User: What part of the target's surface does this 73-residue minibinder cover? The target is a winged helix-turn-helix transcriptional regulator from Alphaproteobacteria, possibly one domain of it.
Target sequence: MLDPTLAALSDPNRRAILARLAEGEATVAEIAAPLPISQPAVSHHLKVLEEAGLILRRVDGQRRPCRIAPDALAPLEAWITRLRSAMEHNYQHLDAILAEAPEGD
Starting binder sequence: SEEELEKIVEEFDKEMEKAKTDEEAQAVYAKYGQKYLDRLKELGLEYDEENKPDFLDSPESSGEAVKEYKKNQ

The two are predicted to dock like this:
């Protein structure tokens, strides 16, 4: 769903977390180390990202590594693609109209 | 004995799923940080840096206590 994805991405800390996870799997401690927020706050952000379907967690002994979910960005990519396609179509339609108009509008 | 520590981490995971605010998350970190350290002491186990749970290095979960425990080991 697009709306949960957009809501989750609206926070700059959550975007920074995703940027770190794009480089590879990480635990809460590893994510939080370069950020100016506490580990509990990172844990809460990760819950929001997980509920939005953007990340997955796994169990590894006492560690809980996180990674970006497969297809996490698919709803956003689809929406952007549809918007860009509609814009391209409108430019082609406008060009056709202008080419037929003797005086231009 | 490591199984007992893993059960504490599993309880932490379940409580974190219930936490809805940063304050609730902080409380869970603090509770389980202390619970884990108490259990290490009871079992006579050494702290394992390579397999530590998330809640041990947080200021909210007694990061100072972890440092003191490691110093005494």
């Amino acid at each position: 769903m697009l709306d949960p994805t957009l809501a989750a991405l609206s926070d700059p800390n959550r975007r920074a977390i995703l940027a770190r996870l794009a480089e590879g799997e990480a635990t809460v401690a590893e994510i939080a180390a370069p950020l100016p927020i506490s580990q509990p706050a990172v844990s809460h952000h990760l819950k929001v990202l997980e509920e939005a379907g953007l990340i997955l967690r796994r169990v590894d002994g006492q560690r809980r590594p996180c990674r970006i979910a497969p297809d996490a960005l698919a709803p956003l990519e689809a929406w952007i693609t549809r918007l860009r396609s509609a814009m391209e179509h409108n430019y082609q339609h406008l060009d056709a109209i202008l080419a037929e108009a003797p005086e231009g509008d | 004995s490591e199984e007992e520590l893993e059960k504490i981490v599993e309880e932490f995971d379940k409580e974190m799923e219930k936490a809805k605010t940063d304050e609730e998350a902080q409380a869970v970190y603090a509770k389980y940080g202390q619970k884990y350290l108490d259990r290490l002491k009871e079992l006579g186990l050494e702290y394992d840096e390579e397999n530590k749970p998330d809640f041990l290095d947080s200021p909210e979960s007694s990061g100072e206590a972890v440092k003191e425990y490691k110093k005494n080991q």

Advisor: It covers two neighbouring patches. One is helical: the target's Val28, then a run from Gln39 and Pro40 through Ser43 and His44 to Lys47. The other is a loop centred on Gln62 and Arg64. The surface is mostly polar, with positive charge from Lys47, Arg57, Arg63 and Arg64, and negative charge close by at Glu50 and Glu51. The binder's first helix lies across both patches: its Val9 packs on Gln62, and its Asp13 forms a salt bridge with Arg64. Tyr29, on the second helix, packs on Gln39, Pro40 and Ser43 and hydrogen-bonds to Ser43 and to the backbone of Gln39. A later loop adds Asn51 at Gln62 and Asp54 at Val28. All of these structures and effects are computed from modelled interfaces; none is measured by experiment.

User: Take the starting design as the parent. What happens with Glu17→Asp and Asp54→Trp together?

Advisor: In the parent, Glu17 sits on helix 1 and its backbone hydrogen-bonds to the target's Lys47, while the loop residue Asp54 packs on Val28. The candidate strongly underperforms in silico, so the parent stays. The model finds no placement it trusts, which leaves no new contacts to read. Trp is far bulkier than Asp, and the space beside Val28 may not admit it, but the pair is not separated here.

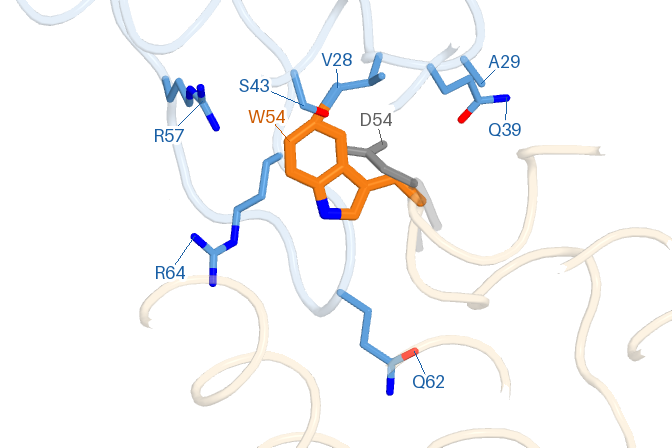
Close-up of Asp54→Trp, with the old side chain in gray, the new one in orange and target residues including Val28, Gln39 and Arg64 in blue. These views use one predicted model apiece and draw its polar contacts as dashes; the text follows the consensus of the predictions, so the two can differ.

User: And Asn51→Gln with Asp54→Met, on the same parent?

Advisor: Asn51 is a loop residue whose side chain hydrogen-bonds to the backbone of the target's Gln62 and packs against it. Asp54 again sits on Val28. By the model, this candidate is much less likely to bind than the parent, which is kept. The pose is again unreliable. Both new side chains are longer than the old ones, so crowding in this loop is a reasonable guess.

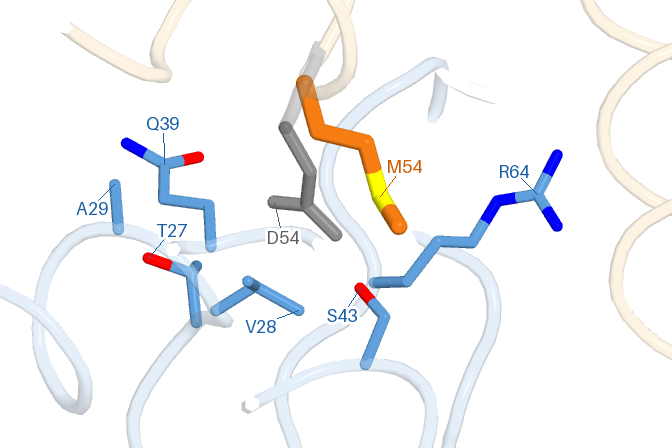
Close-up of Asp54→Met, with target residues including Val28, Ala29 and Gln39.

User: What about the two helices: Leu5→Tyr on the first and Gln26→Ile on the second?

Advisor: Leu5 only grazes the target's Gln62, whereas Gln26 packs on Pro40. The candidate falls far behind the parent in silico, and the parent carries on. No trustworthy pose emerges, and the old contacts don't explain the size of the drop: an Ile beside a proline is not obviously bad chemistry.

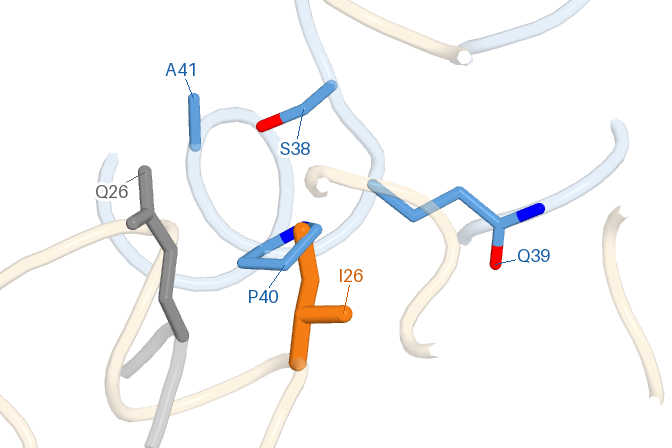
Close-up of Gln26→Ile, laid onto the earlier design's pose, with target residues Ser38, Gln39, Pro40 and Ala41.

User: Suppose Gln26 becomes Glu instead, along with Val9→Ile?

Advisor: Val9 packs on the target's Gln62 from helix 1, and Gln26 touches Pro40 as before. This candidate underperforms the parent in silico, so it is not carried forward. Its placement is uncertain too. One possible reason is that Ile, like Val, is nonpolar and offers the polar Gln62 no hydrogen bond.

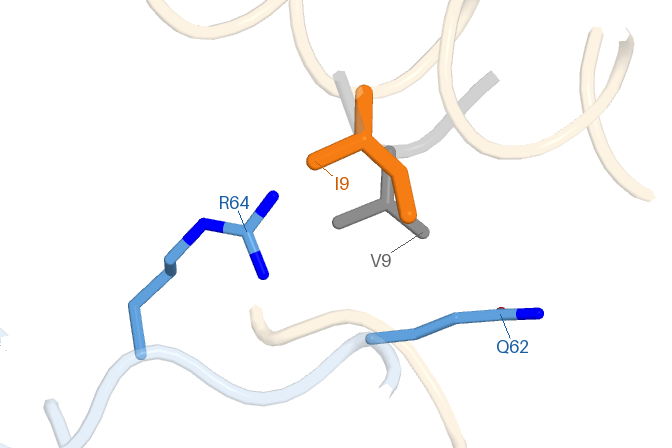
Close-up of Val9→Ile, with target residues Gln62 and Arg64.

User: Now three at once: Glu17→Asp, Gln26→Ile and Pro53→Ile?

Advisor: Glu17 makes its backbone bond to Lys47, Gln26 packs on Pro40, and Pro53 merely brushes Gln62. The model rates the candidate much less likely to bind, and the parent is unchanged. There is no dependable pose to inspect. Replacing Pro53 removes a rigid residue, which may loosen the loop, though any of the three mutations could be responsible.

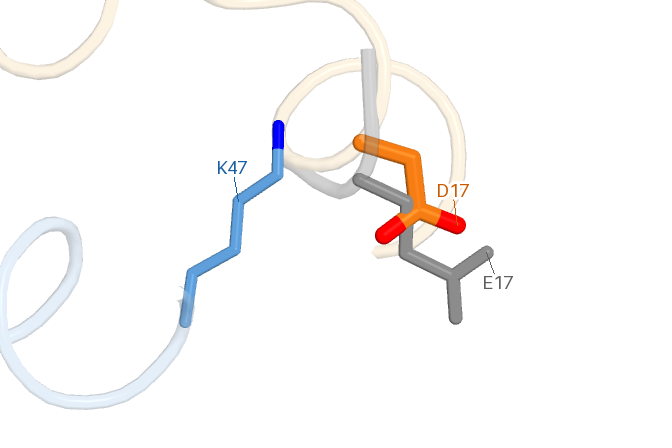
Close-up of Glu17→Asp, laid onto the earlier design's pose, with target residue Lys47.

User: How does the parent take Gln26→Lys, Lys52→Pro and Ser58→Ile?

Advisor: Gln26 rests on the target's Pro40, Lys52 lightly touches Gln62 and Arg63, and Ser58 packs on Gln39. The candidate is less likely to bind than the parent, by the model, and is dropped. Its pose can't be relied on. At position 58, a bulky nonpolar Ile replaces a small polar Ser beside a polar Gln, a plausible but unisolated cause.

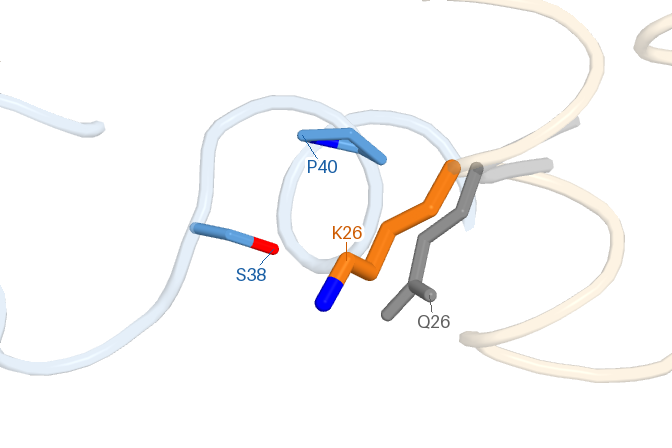
Close-up of Gln26→Lys, with target residues Ser38 and Pro40.

User: Next, Glu6→Asn and Val9→His, both on helix 1?

Advisor: Glu6 barely meets Gly61 and Gln62 in the parent, and Val9 packs on Gln62. This candidate outperforms the parent in silico and becomes the new parent. His9 now hydrogen-bonds to both the side chain and the backbone of the target's Gln62 and packs on Gln62 and Arg64. Asn6 hydrogen-bonds to Gln62 and Arg64. Leu5 gains packing on Gln62, and Glu17 on Lys47, while Asp13 loses its salt bridge with Arg64. Polar side chains probably suit this polar loop better, but the two mutations can't be credited separately.

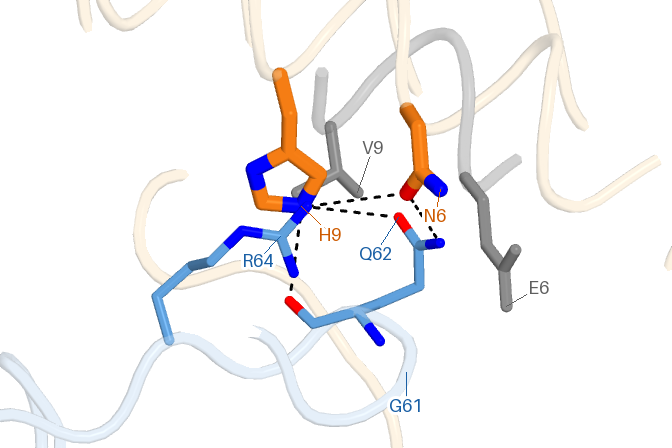
Close-up of Val9→His and Glu6→Asn, with target residues Gly61, Gln62 and Arg64.

User: From this new parent, what do Asn6→Asp, Glu17→Asp and Asp54→Tyr do?

Advisor: Asn6 has its hydrogen bonds to Gln62 and Arg64, Glu17 packs on Lys47, and Asp54 sits on Val28. The candidate underperforms by a wide margin in silico, and the parent holds. The model again can't place it with confidence. An Asp near Arg64 should be favourable on charge alone, so the bulk of Tyr54 is the likelier problem, though this remains an inference.

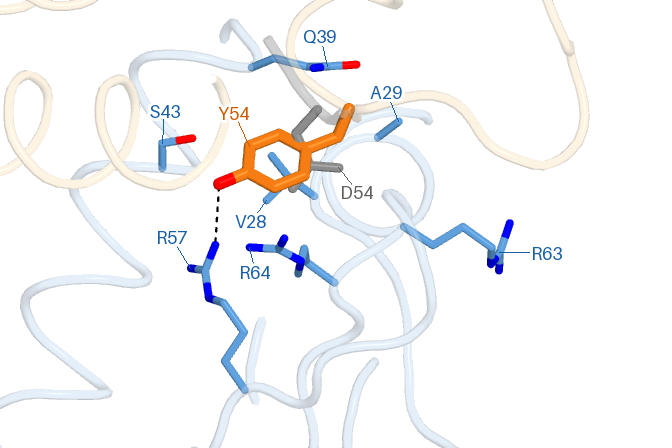
Close-up of Asp54→Tyr, with target residues including Val28, Gln39 and Arg64.

User: And Glu2→Leu with Gln26→Asn?

Advisor: Glu2, near the start of helix 1, skims Gly61 and Gln62, and Gln26 packs on Pro40. The candidate performs on a par with the parent in silico, so the parent is retained. Leu2 has no lasting contact, and the shorter Asn26 only skims Ser38 and Pro40. Leu5 also loses its packing on Gln62, and Tyr29 loses its bond to the Gln39 backbone and its packing on Ser43. The contacts don't explain why these losses cost so little.

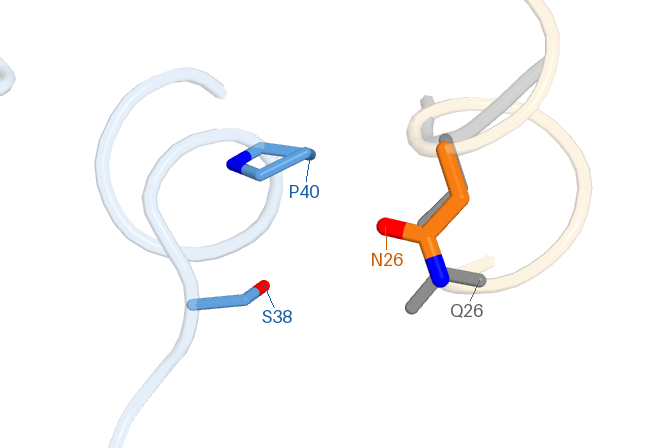
Close-up of Gln26→Asn, with target residues Ser38 and Pro40.

User: What if Tyr29 becomes Ile and Asn51 becomes Asp?

Advisor: Tyr29 packs on the target's Gln39, Pro40 and Ser43 and hydrogen-bonds to Ser43 and the Gln39 backbone. Asn51 bonds to the backbone of Gln62. By the model, the candidate is far less likely to bind, and the parent remains. No pose is convincing. Ile has neither the aromatic ring nor the hydroxyl of Tyr, which could account for much of the loss, although Asn51→Asp may contribute.

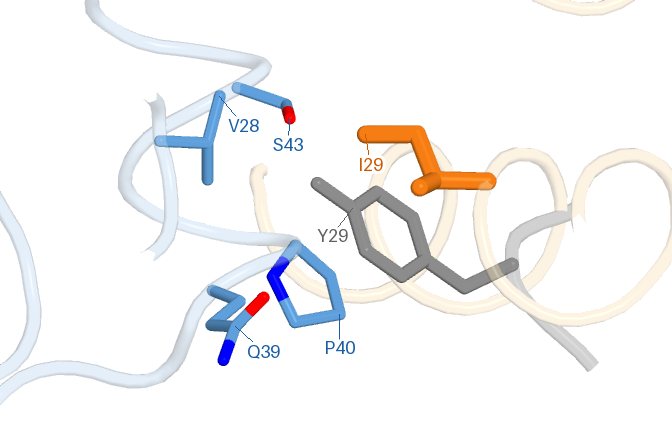
Close-up of Tyr29→Ile, laid onto the earlier design's pose, with target residues Val28, Gln39, Pro40 and Ser43.

User: Then Glu2→Gln, Pro53→Val and Asp54→Phe?

Advisor: Glu2 and Pro53 both make only marginal contact with Gln62, while Asp54 packs on Val28. This candidate is heavily outscored by the parent in silico and goes no further. Its binding mode is unresolved. Phe is another side chain much larger than Asp at position 54, so lack of room is again a fair inference, not a proven one.

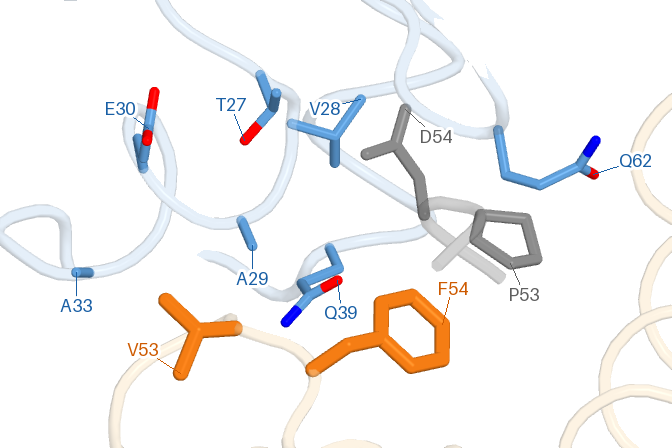
Close-up of Asp54→Phe and Pro53→Val, laid onto the earlier design's pose, with target residues including Val28, Ala29, Gln39 and Gln62.

User: One mutation alone: Asp13→Trp?

Advisor: In the current parent, Asp13 forms a salt bridge with the target's Arg57 from the middle of helix 1. The candidate outperforms the parent by a large margin in silico and takes its place. Trp13 packs on Ser43, Leu46, Lys47, Glu50 and Arg57, and hydrogen-bonds to Glu50. Met16 now packs on His44, and its backbone hydrogen-bonds there. One cost is that Glu17 comes close to Glu51, which has the same charge. Because nothing else changes, the gain belongs to this mutation; the likely reason is that a large aromatic side chain covers far more of the surface than Asp can.

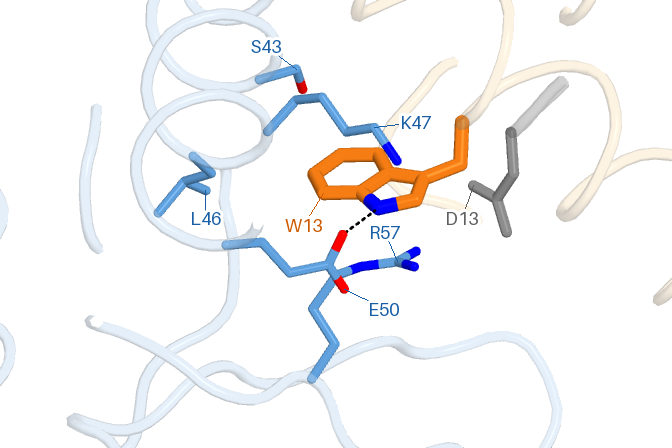
Close-up of Asp13→Trp, with target residues Ser43, Leu46, Lys47, Glu50 and Arg57.

User: With Trp13 in the parent, how do Asn6→Gln, Tyr29→Trp and Glu60→Arg fare?

Advisor: Asn6 hydrogen-bonds to Arg64, Tyr29 keeps its packing and hydrogen bonds around Gln39 and Ser43, and Glu60 packs on Ser38. The candidate is much less likely to bind, by the model, so the parent stands. Its pose is not credible enough to interpret. Trp keeps an aromatic ring but is larger than Tyr and lacks its hydroxyl, so position 29 may need both the size and the polar group of Tyr.

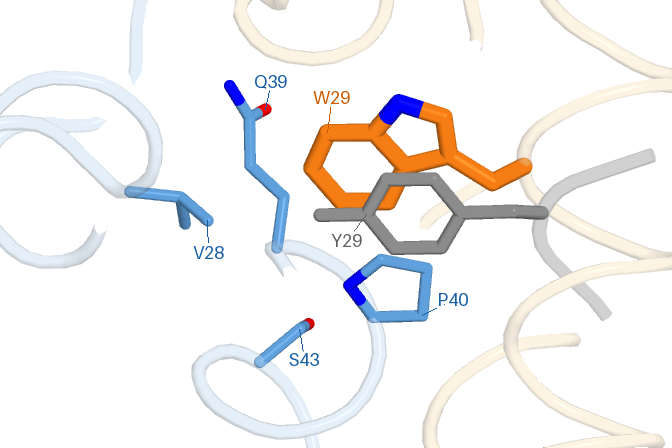
Close-up of Tyr29→Trp, with target residues Val28, Gln39, Pro40 and Ser43.

User: Does Lys52→Pro with Lys70→Glu change anything?

Advisor: Lys52 lightly touches Gln62 and Arg63, and Lys70 has no settled contact with the target. The candidate matches the parent in silico, and the parent is kept. Pro52 makes the same light contact, and Glu70 still touches nothing. Elsewhere, His9 gives up its contacts with Gln62 for a hydrogen bond to Arg57, and the backbone of Glu50 in the binder gains one to Arg63. These gains and losses may roughly cancel.

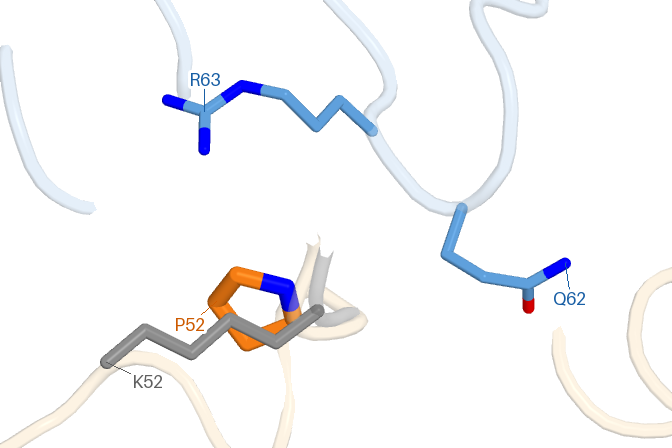
Close-up of Lys52→Pro, with target residues Gln62 and Arg63.

User: And Phe12→Met with Glu60→Arg?

Advisor: Phe12 just reaches the target's Ser43, and Glu60 packs on Ser38. The result is another near tie in silico, so the parent does not change. Met12 still only grazes Ser43, and Arg60 loses contact with the target. Glu17 gains packing on Glu51, while Tyr29 loses its hydrogen bond to Ser43. Met is as nonpolar as Phe, which fits the lack of any new bond to Ser43.

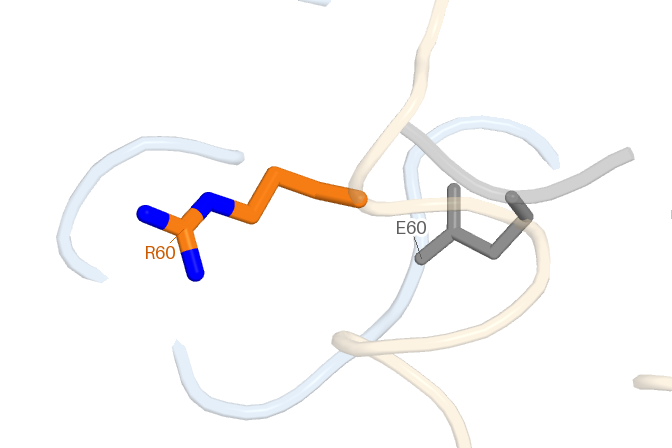
Close-up of Glu60→Arg, with the old binder laid onto the new pose and no target residue near enough to be drawn.

User: What about Phe12→Gln, Lys52→Pro and Pro59→Ser together?

Advisor: Phe12 and Lys52 make the same slight contacts as before, with Ser43 and with Gln62 and Arg63, and Pro59 grazes Gln39. This candidate is more likely to bind than the parent, by the model, and replaces it. Gln12 hydrogen-bonds to Ser43, Pro52 touches what Lys52 did, and Ser59 has no steady contact. Glu17 packs on Glu51, but His9 and Asn51 lose their bonds to the Gln62 backbone, and Tyr29 loses its bond to Ser43. The polar Gln12 may be what helps, since Phe can't offer Ser43 such a bond, but no candidate tests it alone.

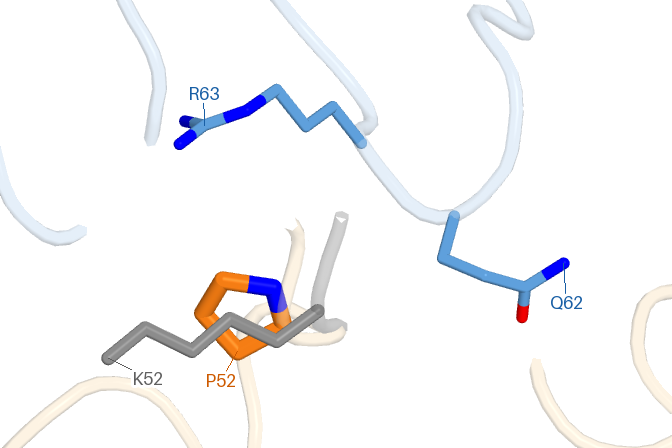
Close-up of Lys52→Pro, with target residues Gln62 and Arg63.

User: From that parent, what do Leu5→Asn and Lys20→Leu do?

Advisor: Leu5 packs on Gln62, and Lys20, in the loop after helix 1, only brushes His44. The candidate underperforms severely in silico, and the parent is unchanged. No reliable pose is available. Asn is smaller and more polar than Leu, so lost packing at position 5 is possible, but Lys20→Leu can't be ruled out.

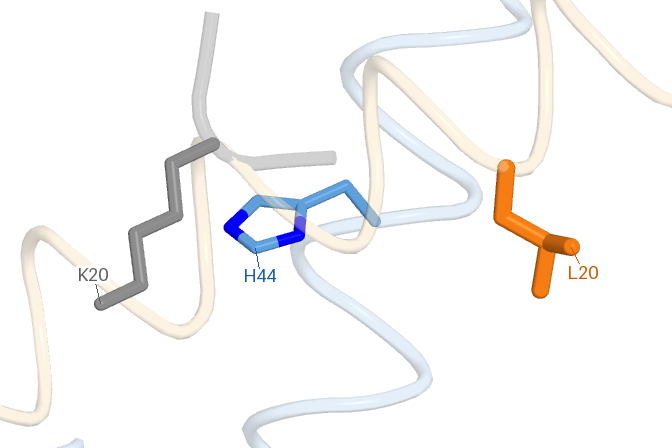
Close-up of Lys20→Leu, laid onto the earlier design's pose, with target residue His44.

User: So which design ends up best, and what does this target want from a binder?

Advisor: The best is the candidate with Gln12, Pro52 and Ser59, which also carries Asn6, His9 and Trp13. It far outperforms the starting design in silico, and its modelled interface is confident.
Final binder sequence: SEEELNKIHEEQWKEMEKAKTDEEAQAVYAKYGQKYLDRLKELGLEYDEENPPDFLDSSESSGEAVKEYKKNQ

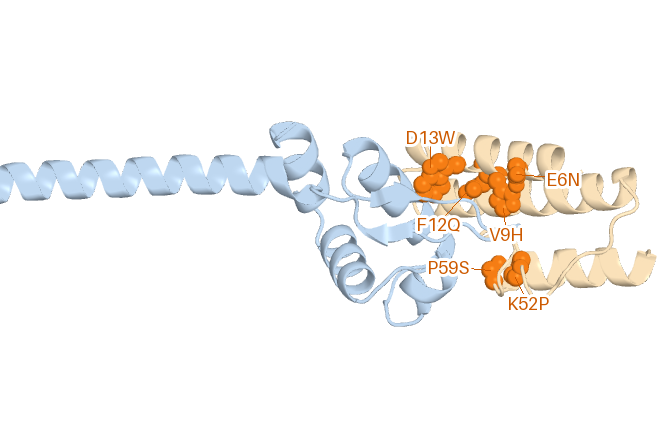
The whole final complex, with the target in pale blue, the binder in pale orange and the side chains that differ from the start as orange spheres.

The predictions favor a first helix that does most of the work. Position 13 wants a large aromatic side chain: Trp reaches across Ser43, Leu46, Lys47, Glu50 and Arg57, and this is the one gain pinned to a single mutation. Towards the Gln62 and Arg64 loop, polar side chains look best, with His at 9 and Asn at 6, though they arrive together. Leu5 packs beside them, and both replacements tried there sit in losing combinations. Gln12 probably helps by bonding to Ser43.

On the second helix, Tyr29 looks worth keeping for its packing on Gln39, Pro40 and Ser43, since Ile and Trp both appear only in candidates that fall far behind. Gln26 is less clear: Asn is tolerated, while Ile, Glu and Lys occur only in losing company.

In the loop, a small, polar Asp suits position 54 beside Val28. Trp, Met, Tyr and Phe all come with large predicted losses, so bulk there is best avoided, even though none is tested alone. Asn51 and Pro53 also look safer left as they are, with the same doubt. Position 52 is more forgiving, as Pro appears in losing, neutral and winning candidates alike.